# Side chains at the interface: a minibinder against archaeal Alba

We start with a 72-residue helical minibinder that rests its second and third helices against Alba, a DNA- and RNA-binding protein from Archaea.

Here is the target: MTDTPIRNQQHNEKFKSETNEIFIGNKPFMKYVVASLMQLQKQENKEAVIKARGKFISRAVDIAEVTKKKLKETDNLELKEEIKIGTDSFKNTEGKDINVSTIDILLRKQ

And here is the starting binder: GPEMKRTFKELKKLRKKNLQKLSDDEFYNGYALVYKGYKLYKDMGDKAKELQELVKELMKMFSDAIAAPDNQ

Here is the predicted structure of the unmutated complex.
């Protein structure tokens, strides 16, 4: 397991995310929800993108739903939602061809 | 106003906590409190300078907690 490109650019500082993309993994659930809210609650941002692969896809859907509910509660905002599904293909460490499903959940302010 | 004073007191308590040790509910409730503080200082202008600085510090603390690597 390797760090994302964001961690390799330490002069971008740990204080904020460089992008509006939230990549779902094994961190505690609410960290992903709060990361999404932090992006959407910035006045200059119009959207956040929740991205996941394989076993994390259901978690991404849950995170997106909770994010929408929390934003409605705090800001009375309804989000437009766009879902893109796909497949990533690669070879694993044993050389086998692996296909994994992907999801991008785009949450947009109007 | 009294709402700003109460929020400021609660945010000072939150600043002392280790965010990495919070439960999911505590983590969200902490962030929700920070966001409440942010909205309050935007409405109050110059009187909220101390609150503004505290909110900015806490926003950074939450960003850092989100970015922290897993302890595997």
């Amino acid at each position: 397991m390797t760090d994302t490109p964001i961690r390799n650019q330490q002069h971008n500082e740990k204080f904020k995310s460089e992008t509006n993309e939230i990549f779902i993994g094994n961190k505690p659930f609410m960290k992903y929800v709060v990361a999404s809210l932090m992006q959407l609650q910035k006045q200059e941002n119009k959207e956040a993108v929740i991205k996941a692969r394989g076993k994390f896809i259901s978690r991404a859907v849950d995170i997106a739903e909770v994010t929408k509910k929390k934003l409605k509660e705090t800001d009375n905002l309804e989000l437009k939602e766009e879902i893109k599904i796909g497949t990533d293909s690669f070879k694993n460490t044993e050389g086998k061809d692996i296909n994994v499903s992907t999801i991008d959940i785009l949450l947009r302010k109007q | 106003g009294p709402e700003m004073k109460r929020t400021f007191k609660e945010l000072k308590k939150l600043r002392k906590k280790n965010l990495q040790k919070l439960s999911d509910d505590e983590f969200y409730n902490g962030y929700a409190l920070v966001y409440k503080g942010y909205k309050l200082y935007k409405d109050m202008g110059d009187k909220a300078k101390e609150l503004q600085e505290l909110v900015k510090e806490l926003m950074k603390m939450f960003s850092d907690a989100i970015a922290a690597p897993d302890n595997q």

Along binder helix 2, Phe27, Tyr28 and Tyr31 cover a hydrophobic patch formed by the target's Met30, Val34, Leu37 and Met38. Binder Asp24 and Tyr35 flank them with hydrogen bonds. From helix 3, Ile66 settles against target Lys31, Val34 and Ala35.

Every structure and effect here is computed, with no experimental confirmation. All mutations are in the binder, and each variant is built on and compared with the best design so far, the incumbent.

## Tyr35→Ser, Ala68→Arg, Asp70→Leu

The prediction places this variant below the incumbent. Tyr35 lies against target Gln41, Thr74 and Asp75, hydrogen-bonding to the last; little serine manages only a bond to Gln41. Arg68 and Leu70 both engage target Lys27. Losing the ring may outweigh those gains, though the mutations aren't separated.

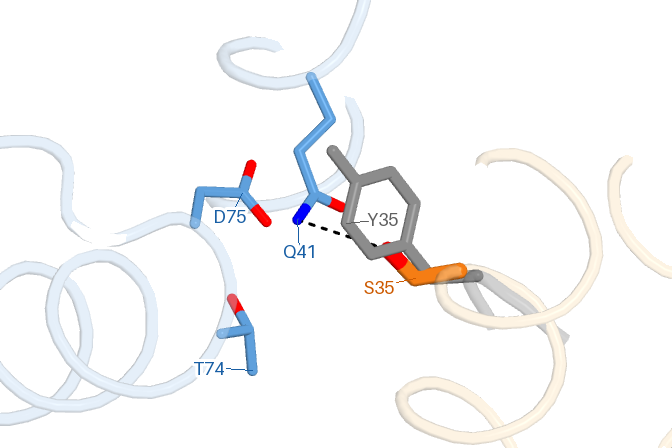
Tyr35→Ser, with the old side chain gray, the new one orange, and target Gln41, Thr74 and Asp75 blue. Each close-up shows one of several predicted models, with close polar atoms joined by dashes; the discussion ignores those that don't recur across predictions.

## Lys13→Glu

With this mutation, the modelled complex appears about as stable as the incumbent, which stays. Position 13 is on helix 1, where neither side chain holds a contact with Alba, so reversing its charge seems to matter little.

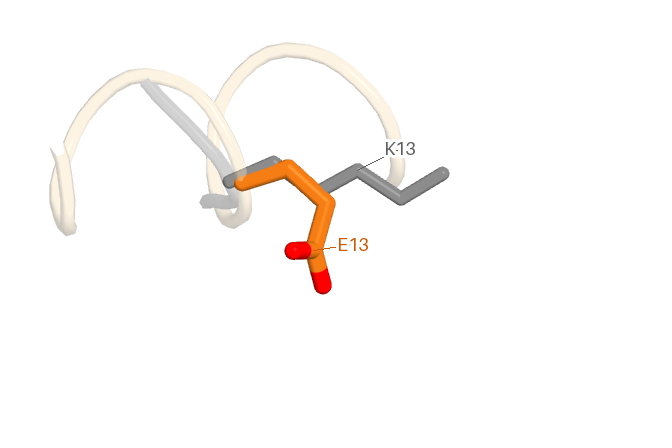
Lys13→Glu, with no target residue near enough to draw.

## Tyr28→Asp

The predicted interaction suffers. Tyrosine spans target Met30, Leu37 and Lys70. Aspartate keeps Met30 and forms a salt bridge with Lys70, but loses Leu37. Apparently a charge pair cannot replace the ring's broad surface.

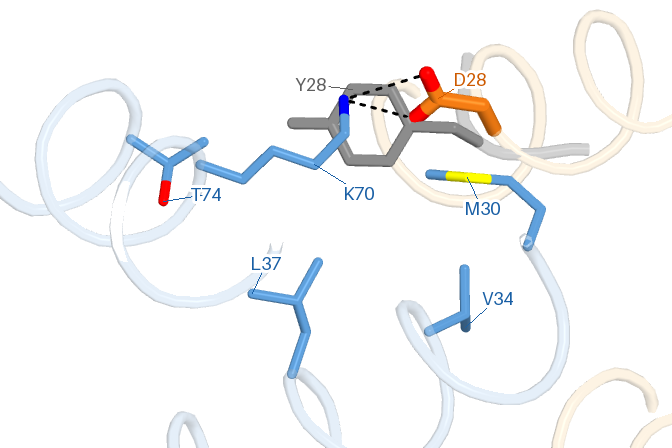
Tyr28→Asp beside target Met30, Leu37 and Lys70.

## Asp64→Gln, Ala68→Trp

This pair improves predicted affinity and becomes the incumbent. Position 64, on helix 3, has no lasting target contact either way. In the following loop, Ala68 only grazes target Lys27, whereas Trp68 bonds to it through the backbone. Binder Phe62 also gains contact with target Met38. We can't credit either mutation alone.

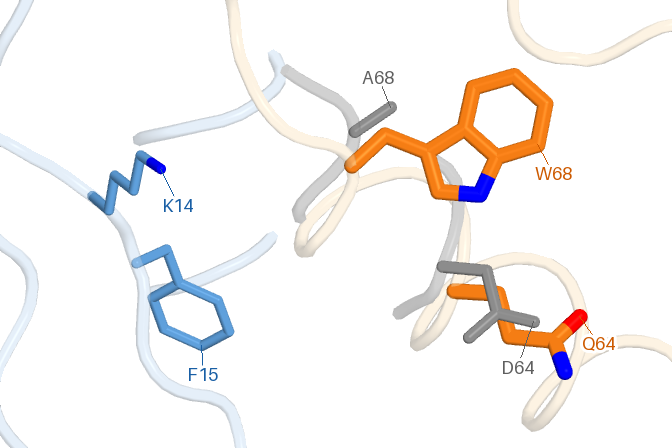
Ala68→Trp and Asp64→Gln, with target Lys14 and Phe15.

## Asp24→Ala, Tyr31→Asn, Phe62→Met

The calculation puts this variant far below the incumbent. It yields no reliable pose, so we can only consider what is removed: Asp24, which bonds to the backbone of target Met30, and two rings that lean on target Met38. Smaller side chains plausibly leave that patch poorly covered.

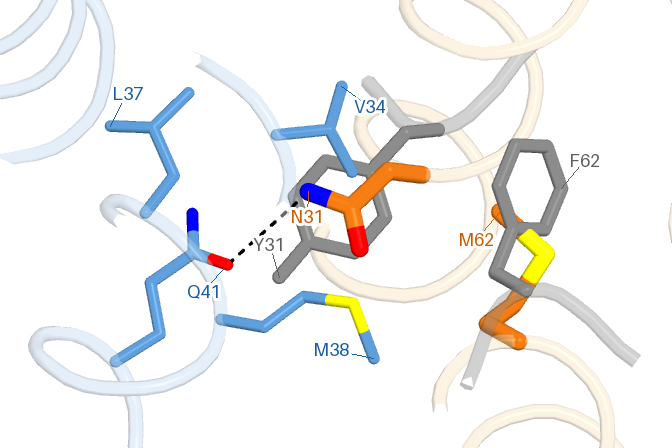
Tyr31→Asn and Phe62→Met near target Val34, Leu37, Met38 and Gln41.

## Asp24→Phe, Tyr31→His, Phe62→Leu

Here the modelled complex looks far less stable than the incumbent, and its arrangement is uncertain. Phenylalanine's side chain cannot make aspartate's hydrogen bond, while histidine and leucine offer target Met38 less hydrophobic surface. Any of these could contribute.

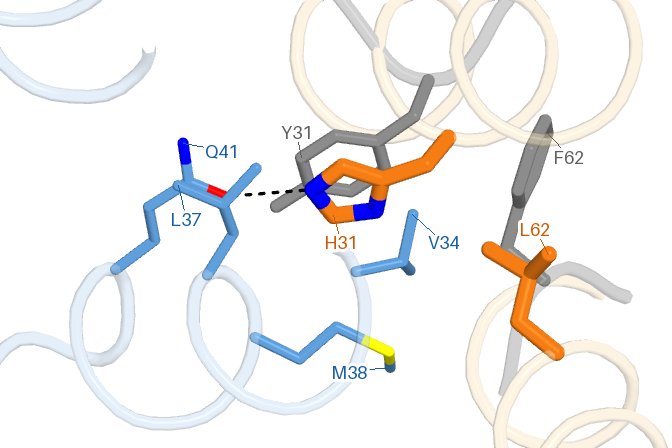
Tyr31→His and Phe62→Leu with target Val34, Leu37, Met38 and Gln41.

## Ala67→Asn, Asp70→Trp

The predicted interaction is essentially unaffected, so the incumbent stays. Position 67, ending helix 3, skims target Lys27 before and after. In the loop, Asp70 rests against that lysine, while tryptophan merely brushes it and target Lys31. Extra bulk seems to find little to grip here.

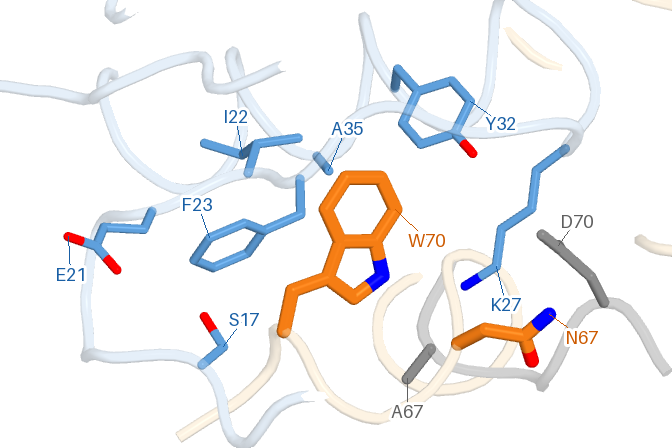
Asp70→Trp and Ala67→Asn near target Phe23, Lys27 and Tyr32, with the old binder laid onto the new pose.

## Tyr31→Met, Met59→Arg, Ile66→Leu

These mutations greatly weaken predicted affinity, leaving no trustworthy pose. Methionine lacks the hydroxyl that Tyr31 offers target Gln41, arginine puts charge near target Met38, and leucine reshapes the side chain facing target Ala35. We can't tell which matters most.

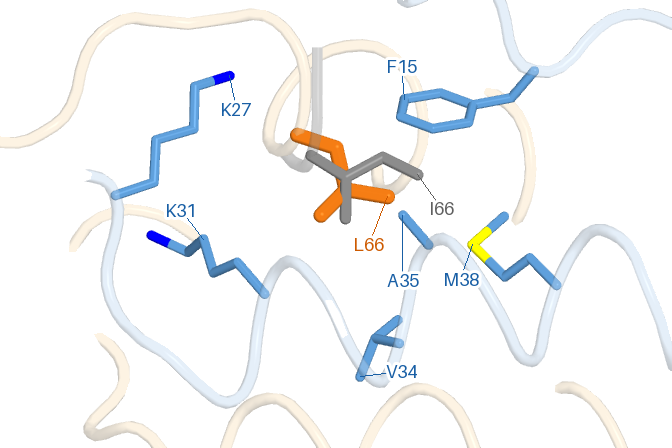
Ile66→Leu among target Lys27, Lys31, Val34 and Ala35.

## Phe27→Val, Trp68→Glu

The prediction ranks this pair far below the incumbent. Binder Phe27 lies across target Lys31 and Val34; valine contacts target Met30 instead. Glu68 also loses the backbone bond to target Lys27. The missing ring is a plausible cause, but it isn't tested alone.

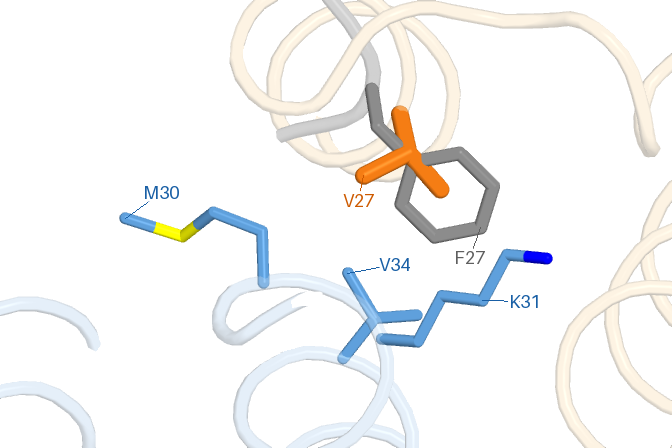
Phe27→Val facing target Met30, Lys31 and Val34.

## Phe27→Arg, Phe62→Glu, Ile66→Arg

Carrying these, the computed complex appears far less stable than the incumbent. No dependable pose emerges. Three hydrophobic side chains that met target Val34, Met38 and Ala35 are now charged, and burying charge against that surface is probably costly.

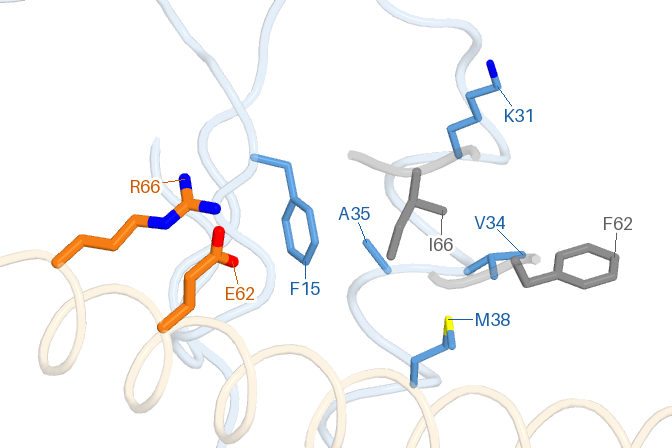
Ile66→Arg and Phe62→Glu, laid onto the earlier design's pose, near target Val34, Ala35 and Met38.

## Tyr31→His, Phe62→Leu

The predicted interaction suffers badly, this time with binder Asp24 intact. Yet His31 still meets target Val34 and Met38, still bonds to Gln41, and even adds Leu37. Binder Leu62 keeps its contact too. These contacts don't explain the drop; perhaps the larger rings bury the patch more completely.

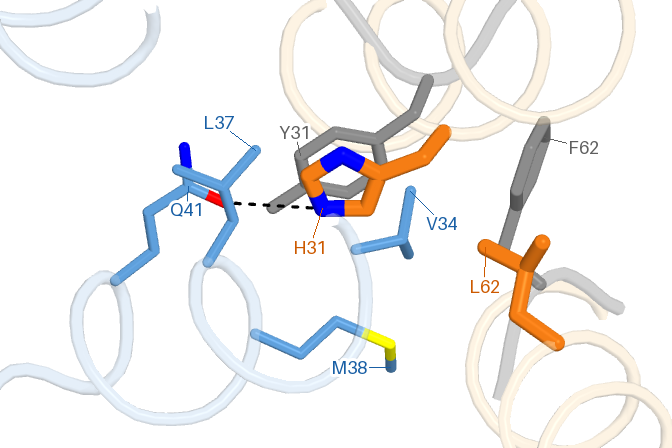
Tyr31→His and Phe62→Leu opposite target Val34, Leu37, Met38 and Gln41.

## Asp24→Tyr, Phe27→Leu, Ile66→Phe

This combination sharply lowers expected affinity. The pose is too uncertain to read new contacts from. All three original residues touch the target helix running through Met30 and Ala35, and all three replacements are largely hydrophobic, which suggests that shape or aspartate's hydrogen bond matters as well.

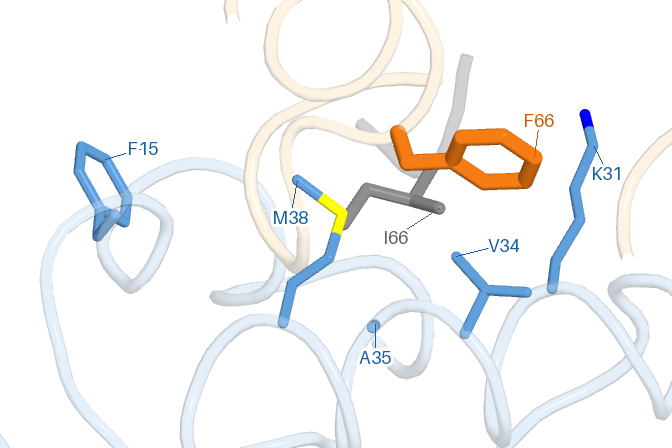
Ile66→Phe near target Lys31, Val34, Ala35 and Met38.

## Ile66→Glu

The calculation places this single mutation far below the incumbent. Glutamate still reaches target Ala35, but loses isoleucine's contact with target Lys31 and its backbone bond to target Lys27. Gains elsewhere, including a salt bridge from binder Asp70, don't compensate. Despite the nearby lysines, this site seems to want a nonpolar side chain.

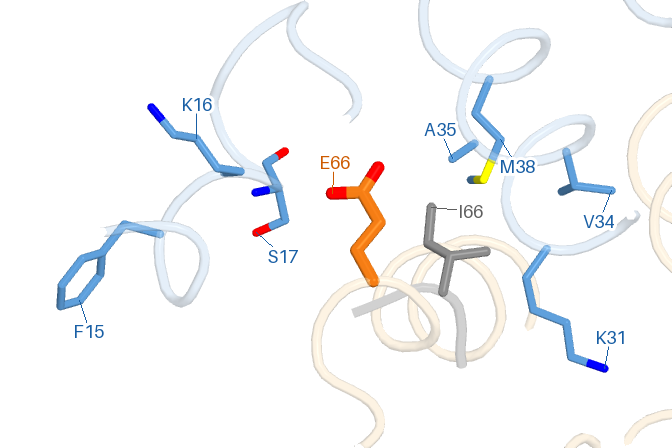
Ile66→Glu with target Lys31, Val34, Ala35 and Met38.

## Met4→Glu, Lys13→Glu, Trp68→Ala

The modelled complex appears far more stable than the incumbent, and we carry all three forward. Positions 4 and 13, on helix 1, hold no target contact before or after. Restoring Ala68 gives up the backbone bond to target Lys27, while binder Ile66 regains target Val34.

That hardly explains so large a gain. Added negative charge might suit this lysine-bearing face of Alba, but remember that Lys13→Glu alone changes little.

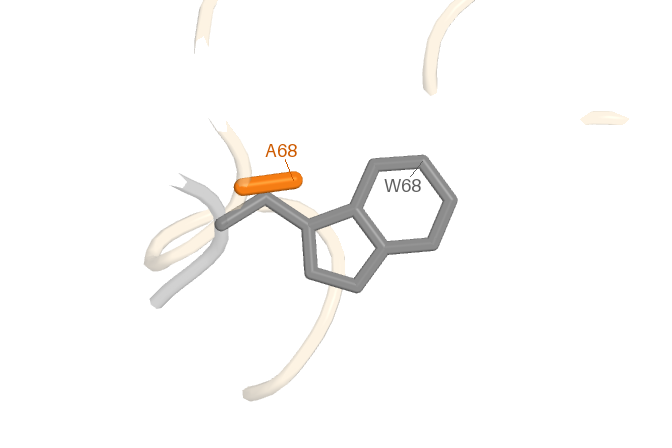
Trp68→Ala, with no target residue within drawing distance.

## Leu51→Ala

The predicted interaction benefits, making this the incumbent. Neither side chain at this helix 3 position keeps contact with Alba, although binder Gln20 recovers a hydrogen bond to target Lys31. The effect is presumably indirect, perhaps through how the binder's helices settle together.

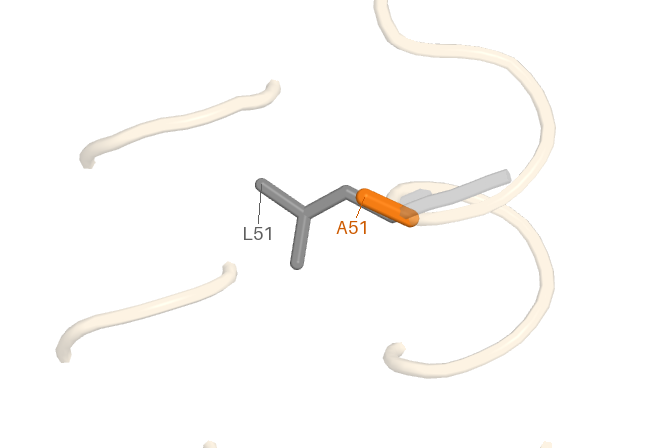
Leu51→Ala, with the old binder laid onto the new pose and no target residue close enough to show.

## Asp24→Asn, Ala67→Lys

This pair leaves predicted affinity about where it is, and we keep the incumbent. Asparagine preserves aspartate's bond to the backbone of target Met30 and adds one to that of Phe29. Binder Lys67 gains a backbone bond to target Lys27. Position 24 may therefore need hydrogen bonding more than charge.

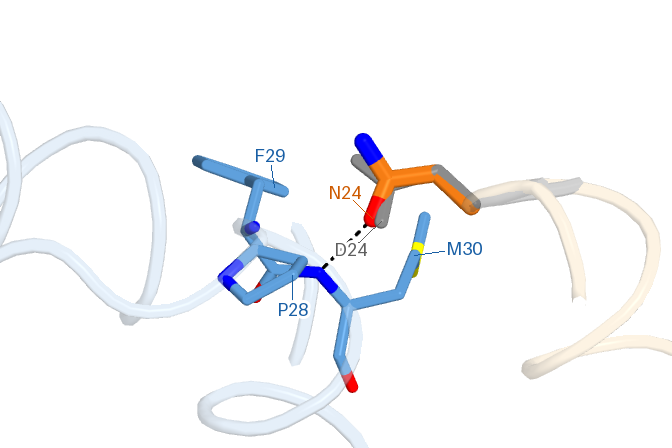
Asp24→Asn beside target Pro28, Phe29 and Met30.

## Ala65→Val

The prediction puts this variant roughly level with the incumbent, which stays. On helix 3, alanine's backbone bonds to target Lys31; valine leans against that lysine instead, and binder Gln20 loses its bond to it. The exchange seems to even out.

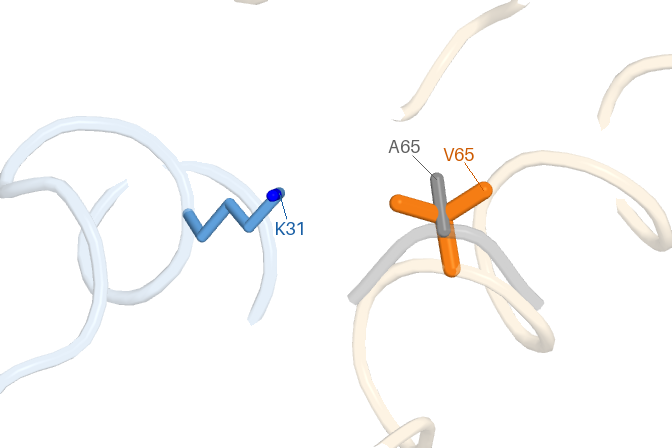
Ala65→Val next to target Lys31.

## What Alba asks of a binder

Our best design is the Leu51→Ala variant, which also carries Met4→Glu, Lys13→Glu and Asp64→Gln: GPEEKRTFKELKELRKKNLQKLSDDEFYNGYALVYKGYKLYKDMGDKAKEAQELVKELMKMFSQAIAAPDNQ

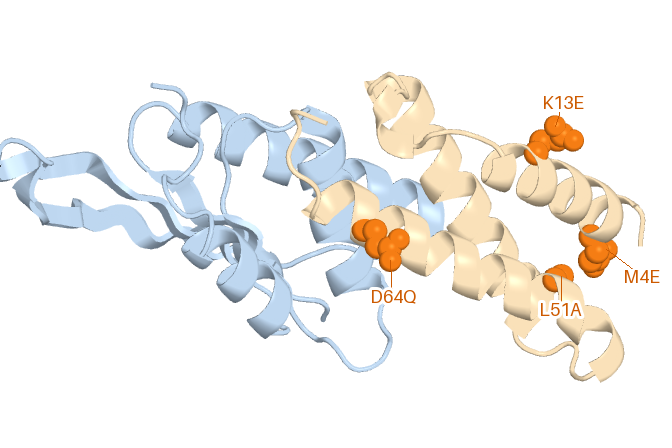
The final complex, with the target pale blue, the binder pale orange, and side chains that differ from the start as orange spheres.

Its interface is confidently modelled, and it is predicted to bind far better than the start. Notice that none of its four mutations makes steady contact with Alba, so positions outside the interface deserve attention too.

At the interface, the predictions favor large aromatic side chains at binder positions 27, 28, 31 and 62, covering target Met30, Val34, Leu37 and Met38, and a nonpolar isoleucine at 66 against target Val34 and Ala35. At the edges, they favor a small hydrogen-bonding residue at binder position 24 and a tyrosine at 35 that reaches target Asp75. Of these, only Tyr28 and Ile66 are tested singly; the rest we infer from combinations.

The predictions argue against shrinking those rings or putting charge on the hydrophobic patch, even when the change brings a new salt bridge.